Nanobody variants against translation initiation factor 1A

The surface that this nanobody covers on translation initiation factor 1A combines strands, helices and the loop at the end of the chain, with a mixture of hydrophobic, polar and charged side chains. All structures and outcomes described here come from computation, and none from experiment.

Target sequence: MEEKNFEEWQEQQDQQEEYIRTPLPRRDKGELFAIVDQLMGGSRIKVICEDGKVRLARIPGRIKRRQRIRAGDLVIVKPWDVQDEKADIIFRYTHIQATNLSRRNLLPKELDVF

Starting nanobody sequence: EVQLVESGGGLVQPGGSLTLSCAASGFPFRFSRMAWYRQAPGKKRELVAYITDDGTTNYMDSVKGRFTISRDNAKNSVYLQMNSLRAEDTAVYYCAKVRRYPTGSPIDGRSYWGQGTLVTVSS

Predicted structure:
């Protein structure tokens, strides 16, 4: 009953959102997918990256002023060259964009919570 | 690597109780939808219960009021408390990491399963 209605609702939302274009990490620039784990205050967030590492990421002002990053969001990060345990947030996906990547099988299986 | 390890299965008499556990690793557990499925001999695998990341639960009709799914995000664990067990509950029970938006396919290539734990309800 509720399970049946849930599946029907999910199918409808997925179909409506399939057409939205989404950027991918620039692998040649060292960019990775990550999930926002915890907001740490200020411009810092803890992220779980596709390479299995947890990093402390910096939110640039242009993203912070224009977008509200939440725990569970999918992001693109770029680890710092010298301090690999730190990273910069490059891009934040909307939920629609993350779902589209999941449906297209473009997310790392470890991060696919969408 | 995604890892799901079920435990707690065994032999129990009708009317008895059993608690299944699932230890998870290798993925962002606290944001994942988790589920228990079961498969009886000669039958298709069926969804028993699921729990969302925010704790919302759902159950198949035949187990409502008898089974309780729960999660402990600090321990990366999912549980299934089974009470008032019946012979028809005999099955291999599987912990699963499932997509947030199931597509209606019974097994999605993006879903992950444990090895299963056997529950036998018999006199």

Residues are numbered sequentially along each chain, without an antibody numbering scheme. Mutations are always in the binder. Each design is built on and compared with the baseline, the best design so far, which is initially the starting nanobody.

Q: In CDR1, Phe27 grazes target Glu110, while Phe31 rests against target Ile35, Asp37, Ala71, Gly72 and Val113. What does F27L+F31P do?

A: The modelled interface deteriorates sharply, and no reliable pose emerges. Losing the broad contact of Phe31 is a plausible cause, but the two mutations are not separated.

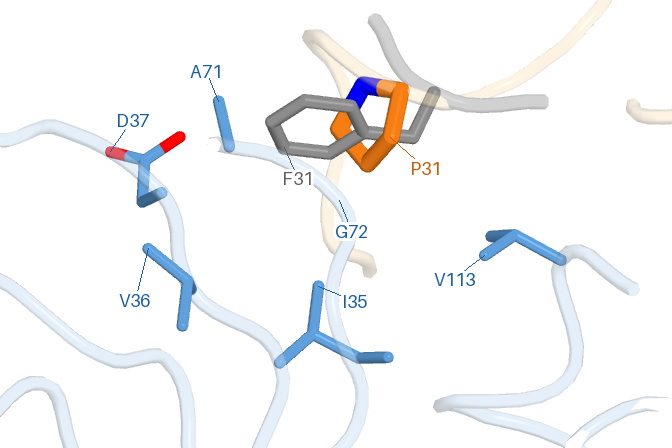
F31P is shown with the old side chain in gray, the new one in orange, and target Ile35, Val36, Asp37, Ala71, Gly72 and Val113 in blue. In every panel, a dashed line is a polar contact in that particular model; the text counts only contacts that most of the models share.

Q: Binder Ser32 lightly touches target Val113, and Arg100 in CDR3 hydrogen-bonds to target His95 and leans on Phe114. How does S32E+R100K fare?

A: The pair is expected to reduce affinity greatly, and the binder cannot be placed with confidence. The added negative charge, lysine's shorter reach or both may be responsible.

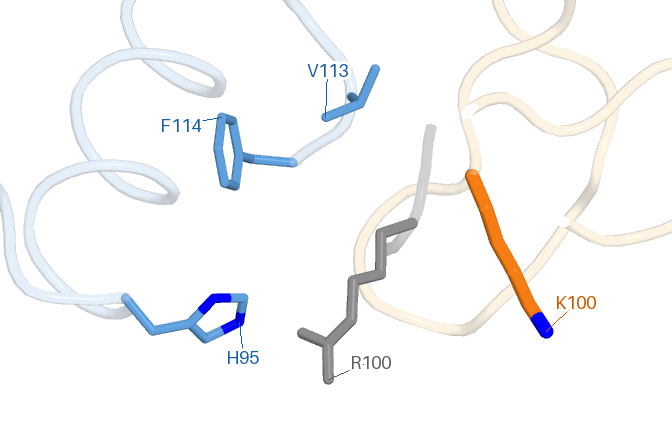
R100K is shown beside target His95, Val113 and Phe114.

Q: Binder Arg30 forms a salt bridge with target Asp37 and hydrogen-bonds to its backbone, beside the patch under binder Phe31. What follows from R30Y+F31R?

A: The modelled interface becomes far worse, with no dependable pose. Removing the charge beside Asp37 and putting one on a mostly nonpolar patch could each contribute.

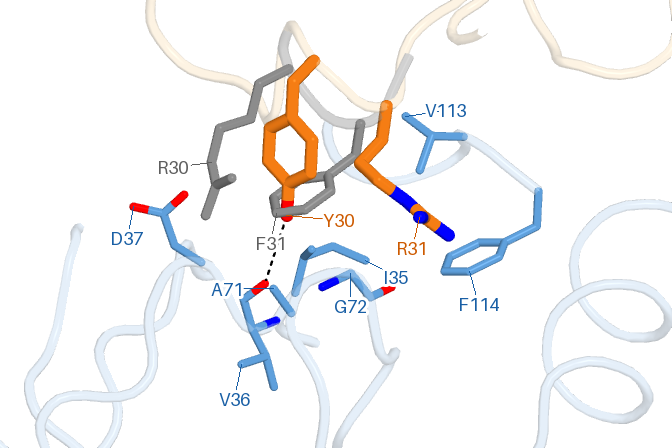
R30Y+F31R is shown near target Ile35, Asp37, Ala71, Val113 and Phe114.

Q: F31L+R99Y replaces the Phe31 ring on that patch along with Arg99, which brushes target Ser102 and Arg103 from CDR3. What is the effect?

A: Predicted affinity drops steeply, and the pose is uncertain. Leucine is hydrophobic but may cover the patch less well than a flat ring, although the tyrosine could also be at fault.

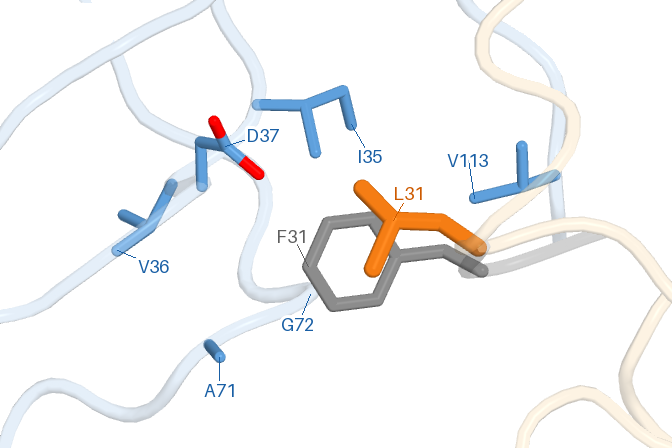
F31L is shown with target Ile35, Asp37, Ala71, Gly72 and Val113.

Q: What happens when R30H alone replaces the arginine paired with target Asp37?

A: The modelled interface deteriorates, leaving no trustworthy contacts to inspect. Histidine is shorter and mostly neutral, so it probably cannot maintain the salt bridge.

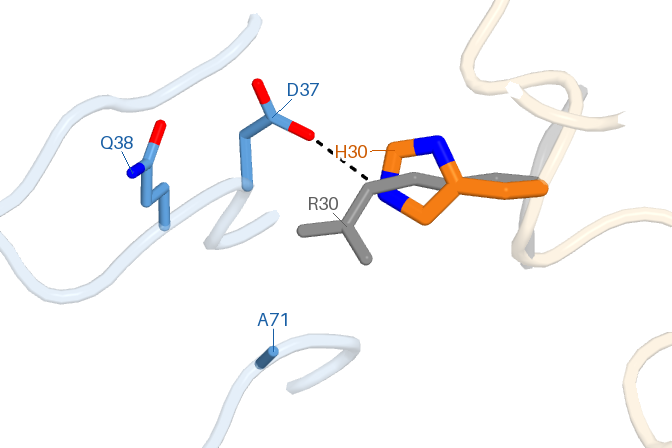
R30H is shown beside target Asp37, Gln38 and Ala71.

Q: Arg110 in CDR3 makes a salt bridge with target Asp112, hydrogen-bonds to target Asn105 and the Leu107 backbone, and lies against Asn105 and Lys109. What does R110L change?

A: Expected affinity stays about the same, and the baseline is kept. Leu110 has no lasting contact with the target. The arginine's polar bonds may yield little net benefit because water competes for the same groups.

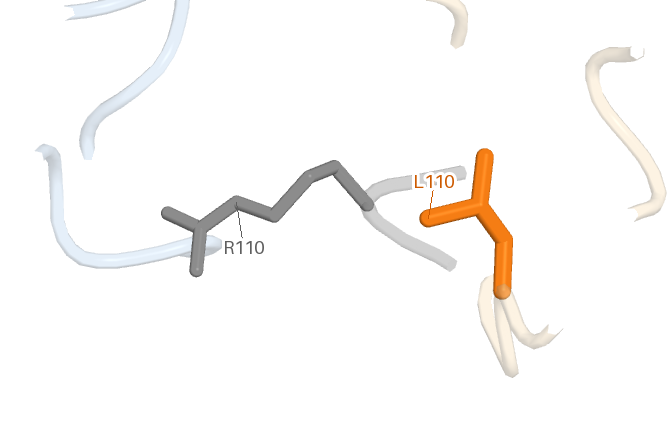
R110L is shown with the old binder laid onto the new pose and no target residue close enough to draw.

Q: Binder Phe31 covers the patch around target Ile35 and Val113, whereas Thr103 in CDR3 has no consistent target partner. How does F31P+T103R compare?

A: It is expected to reduce affinity, and no clear pose is found. Proline removes the aromatic ring and constrains the backbone, making it the likelier cause, though its effect is not isolated.

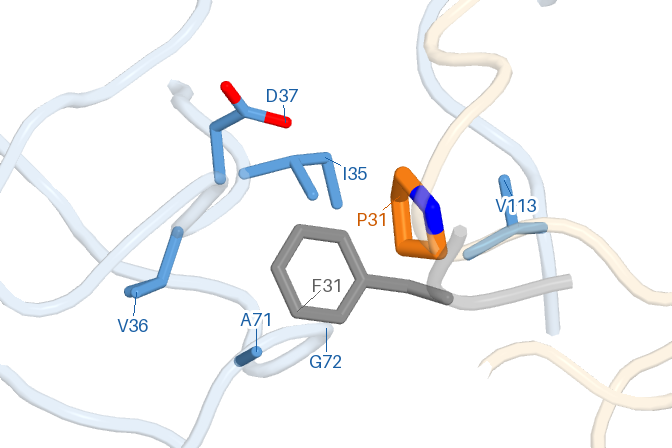
F31P is shown among target Ile35, Asp37, Ala71, Gly72 and Val113.

Q: Gly104 in CDR3 makes no persistent contact with the target. What comes of G104S?

A: The modelled interface is essentially unchanged, and the mutation is not retained. Serine finds no partner either, and the loop appears to tolerate its small side chain.

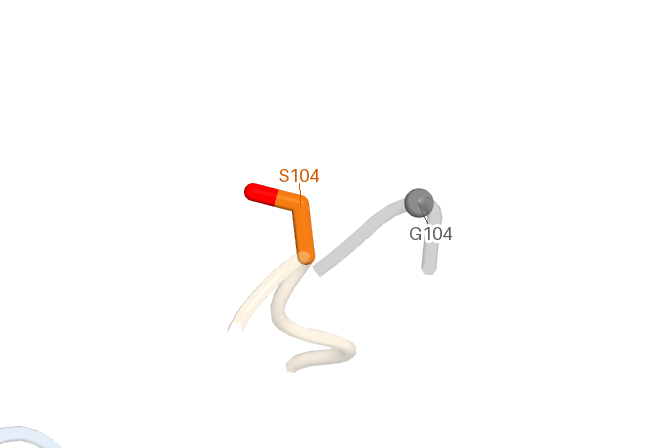
G104S is shown with the old binder superimposed on the new pose and no target residue within drawing distance.

Q: Binder Ser32 only skims target Val113, and binder Thr103 has no regular contact. What does S32M+T103F do?

A: Predicted affinity holds level, so the baseline stands. Met32 settles against Val113 and Phe103 remains unengaged, while binder Pro28 loses contact with target Ile35. The gain and loss may offset each other.

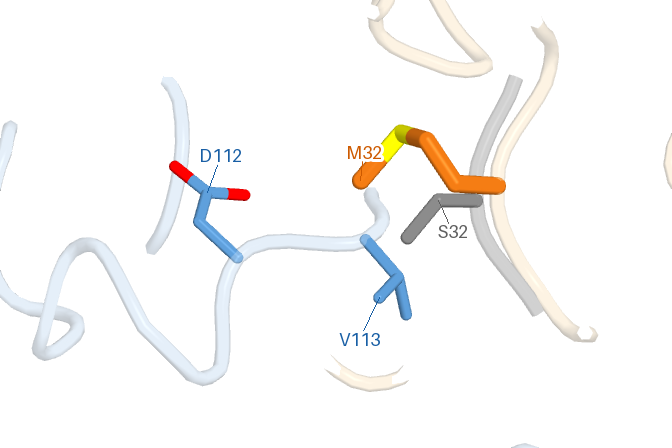
S32M is shown beside target Asp112 and Val113.

Q: R110T replaces the arginine that engages target Asn105, Leu107, Lys109 and Asp112. How does this design fare?

A: There is little change in expected affinity, and the baseline again stays. Thr110 makes no stable contact, but the pose shifts and binder Tyr101 meets target Arg103. Together with R110L, this suggests that the arginine is dispensable.

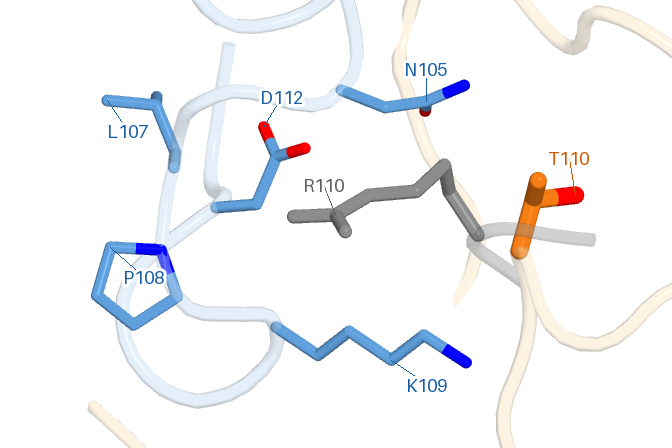
R110T is shown with target Asn105, Leu107, Pro108, Lys109 and Asp112.

Q: Binder Arg30 pairs with target Asp37, and binder Arg99 just reaches target Ser102 and Arg103. What if R30Y+R99F makes both aromatic?

A: The modelled interface deteriorates severely, with no convincing pose. Loss of the salt bridge is a reasonable explanation, but the change at position 99 may add to the cost.

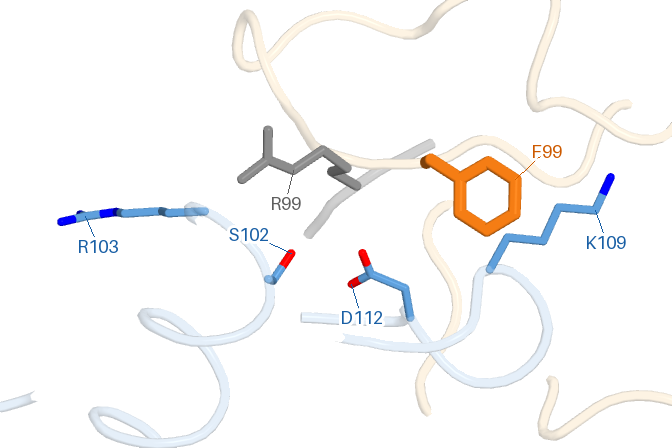
R99F is shown near target Ser102, Arg103, Lys109 and Asp112.

Q: F31I+N58D alters Phe31, on the patch around target Ile35, and Asn58 in CDR2, which grazes target Glu2. What results?

A: A large reduction in affinity is predicted, and the binder's placement is unreliable. Since Asn58 makes so little contact, a poor fit of branched isoleucine is the stronger suspect, without being proven.

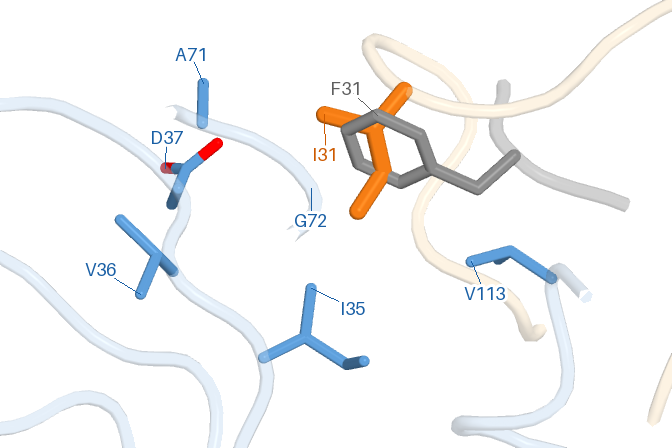
F31I is shown with target Ile35, Asp37, Ala71, Gly72 and Val113.

Q: Binder Phe31 touches acidic Asp37 as well as nonpolar residues of the target. What does F31R do by itself?

A: It is expected to reduce affinity substantially and gives no settled pose. Any attraction to Asp37 apparently fails to repay losing the ring and placing a charge against target Ile35 and Val113.

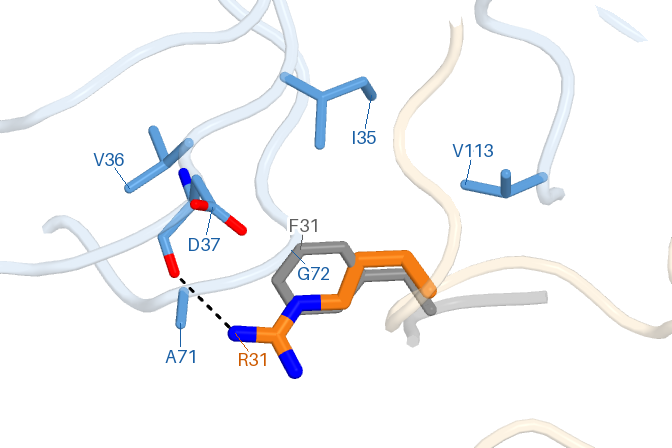
F31R is shown among target Ile35, Asp37, Ala71, Gly72 and Val113.

Q: F31Y adds a hydroxyl to the ring lying against target Ile35, Asp37, Ala71, Gly72 and Val113. How does the interface respond?

A: In the model it deteriorates greatly, and the pose becomes uncertain. The site may lack room for the hydroxyl, or bury it without a suitable hydrogen-bond partner.

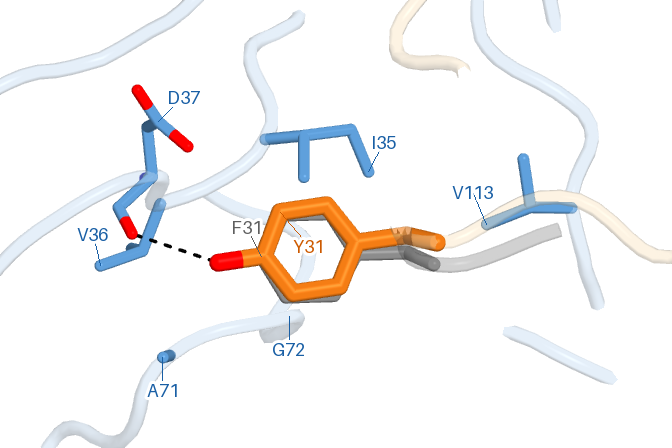
F31Y is shown beside target Ile35, Asp37, Ala71, Gly72 and Val113.

Q: Pro28 in CDR1 sits against target Ile35, Ile48 and Leu111. What does P28I do?

A: The modelled interface improves greatly, and this design becomes the baseline. Ile28 keeps those partners and adds a backbone-to-backbone hydrogen bond with target Glu110, while binder Arg99 now rests on target Arg103. Isoleucine probably fills the hydrophobic site better, and it supplies a backbone NH that proline lacks.

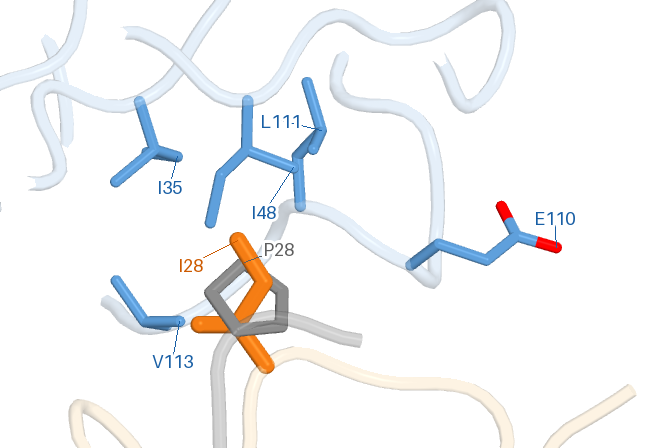
P28I is shown with target Ile35, Ile48, Glu110, Leu111 and Val113.

Q: With P28I carried forward, binder Phe31 still covers its patch and binder Arg99 contacts target Arg103. How does F31H+R99Y compare?

A: Expected affinity falls a long way. His31 hydrogen-bonds to target Asp37 and touches Ala71, Gly72 and Val113, but loses Ile35. Tyr99 lies on target Phe114, and binder Arg110 gains a hydrogen bond to target Ser102. These additions seemingly cannot replace what the phenylalanine, Arg99 or both provide.

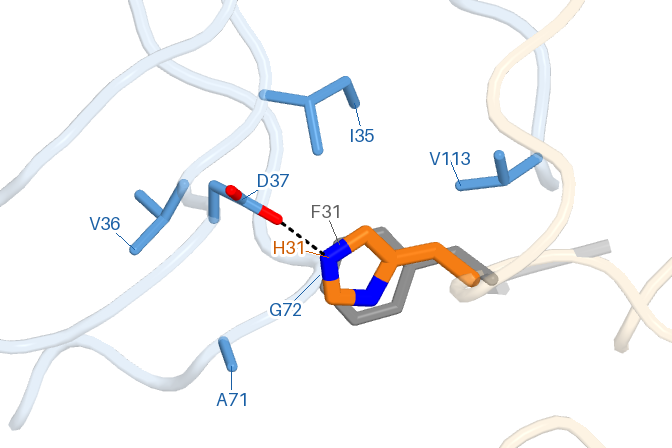
F31H is shown near target Ile35, Asp37, Ala71, Gly72 and Val113.

Q: Neither Gly109 nor Ser111 in CDR3 has a consistent target partner. What follows from G109D+S111Q?

A: The pair is expected to enhance affinity and joins P28I in the baseline. Gln111 hydrogen-bonds to target Ser102, while Asp109 makes no lasting contact. Binder Arg100 gains a hydrogen bond to the target Gly72 backbone and a contact with Val113. Glutamine's longer reach may help, but aspartate could also reshape the loop, so neither earns sole credit.

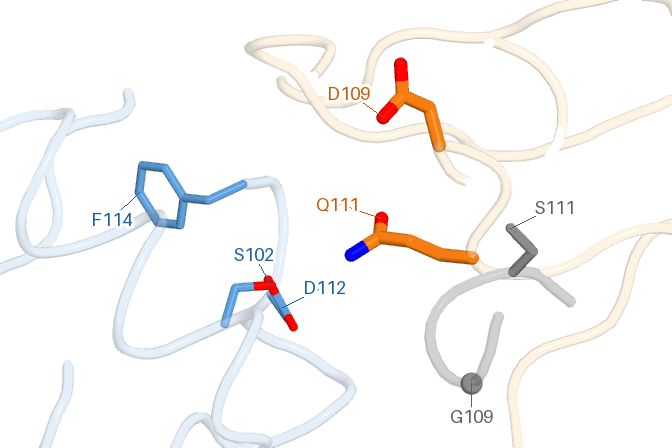
G109D+S111Q is shown with target Ser102, Asp112 and Phe114.

Q: Binder Arg99 now hydrogen-bonds to target Ser102 and lies against Phe114 and Arg103, close to the latter's positive charge. What does R99L do?

A: The modelled interface deteriorates markedly. Leu99 only brushes Phe114, and binder Arg100 loses its contact with target Val113. Arginine's reach and hydrogen bonding appear to outweigh any repulsion between the like charges.

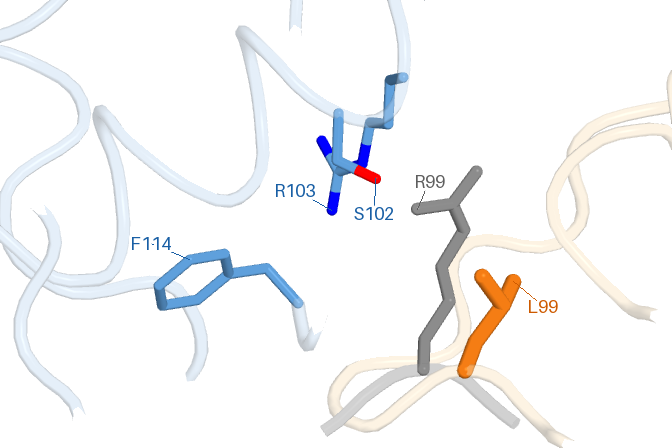
R99L is shown beside target Ser102, Arg103 and Phe114.

Q: Binder Arg30 engages both the side chain and the backbone of target Asp37. How does R30K fare?

A: Predicted affinity is about the same, so the baseline keeps arginine. Lys30 preserves the salt bridge without the backbone hydrogen bond, and binder Arg100 slips off target Val113. Set beside R30H, this suggests that positive charge is the main requirement here.

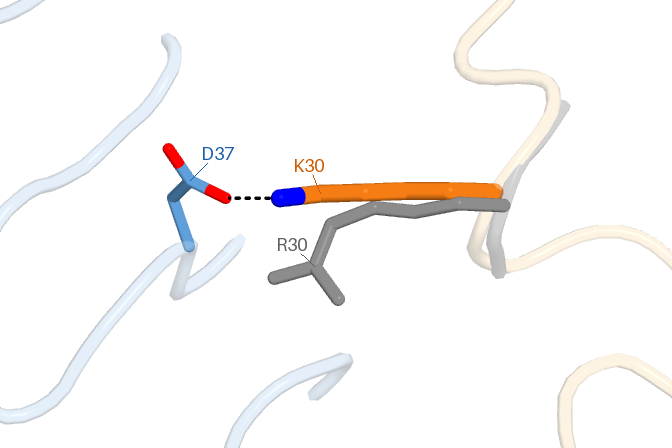
R30K is shown next to target Asp37.

The best design overall is P28I+G109D+S111Q. Its modelled interface is far better than that of the starting nanobody and is predicted with moderate confidence.

Final sequence: EVQLVESGGGLVQPGGSLTLSCAASGFIFRFSRMAWYRQAPGKKRELVAYITDDGTTNYMDSVKGRFTISRDNAKNSVYLQMNSLRAEDTAVYYCAKVRRYPTGSPIDDRQYWGQGTLVTVSS

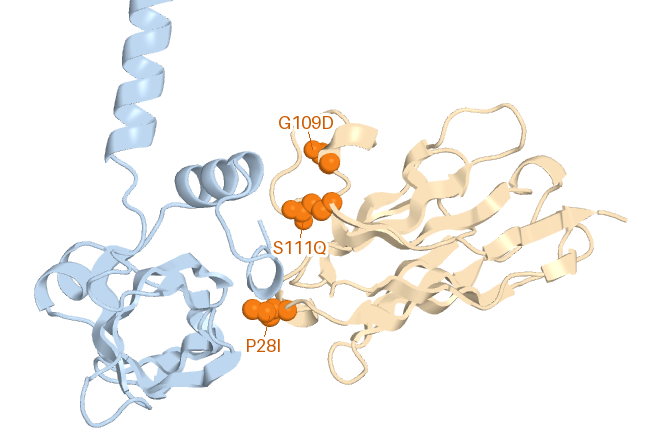
The whole final complex is shown with the target in pale blue, the binder in pale orange and the side chains of P28I+G109D+S111Q as orange spheres.

The predictions favor a hydrophobic core in CDR1, with isoleucine at binder position 28 against target Ile35, Ile48 and Leu111, and phenylalanine at 31 on the patch formed by target Ile35, Asp37, Ala71, Gly72 and Val113. Between them, position 30 does best with a positive side chain, arginine or lysine, to pair with Asp37.

In CDR3 they favor long polar side chains. Binder Arg99 reaches target Ser102, Arg103 and Phe114, and binder Gln111, introduced together with Asp109, also bonds to Ser102. Binder Arg100 engages target Gly72, Val113 and Phe114, while binder Lys97 and Tyr101 bond to the target Asp112 backbone and His95 respectively, although none of these three is tested alone.

The changes to avoid, by these predictions, are replacing binder Phe31, even with tyrosine, removing the charge at position 30, and trading Arg99 for a hydrophobic residue such as leucine. Binder positions 104 and 110 tolerate the substitutions tried, with no expected gain.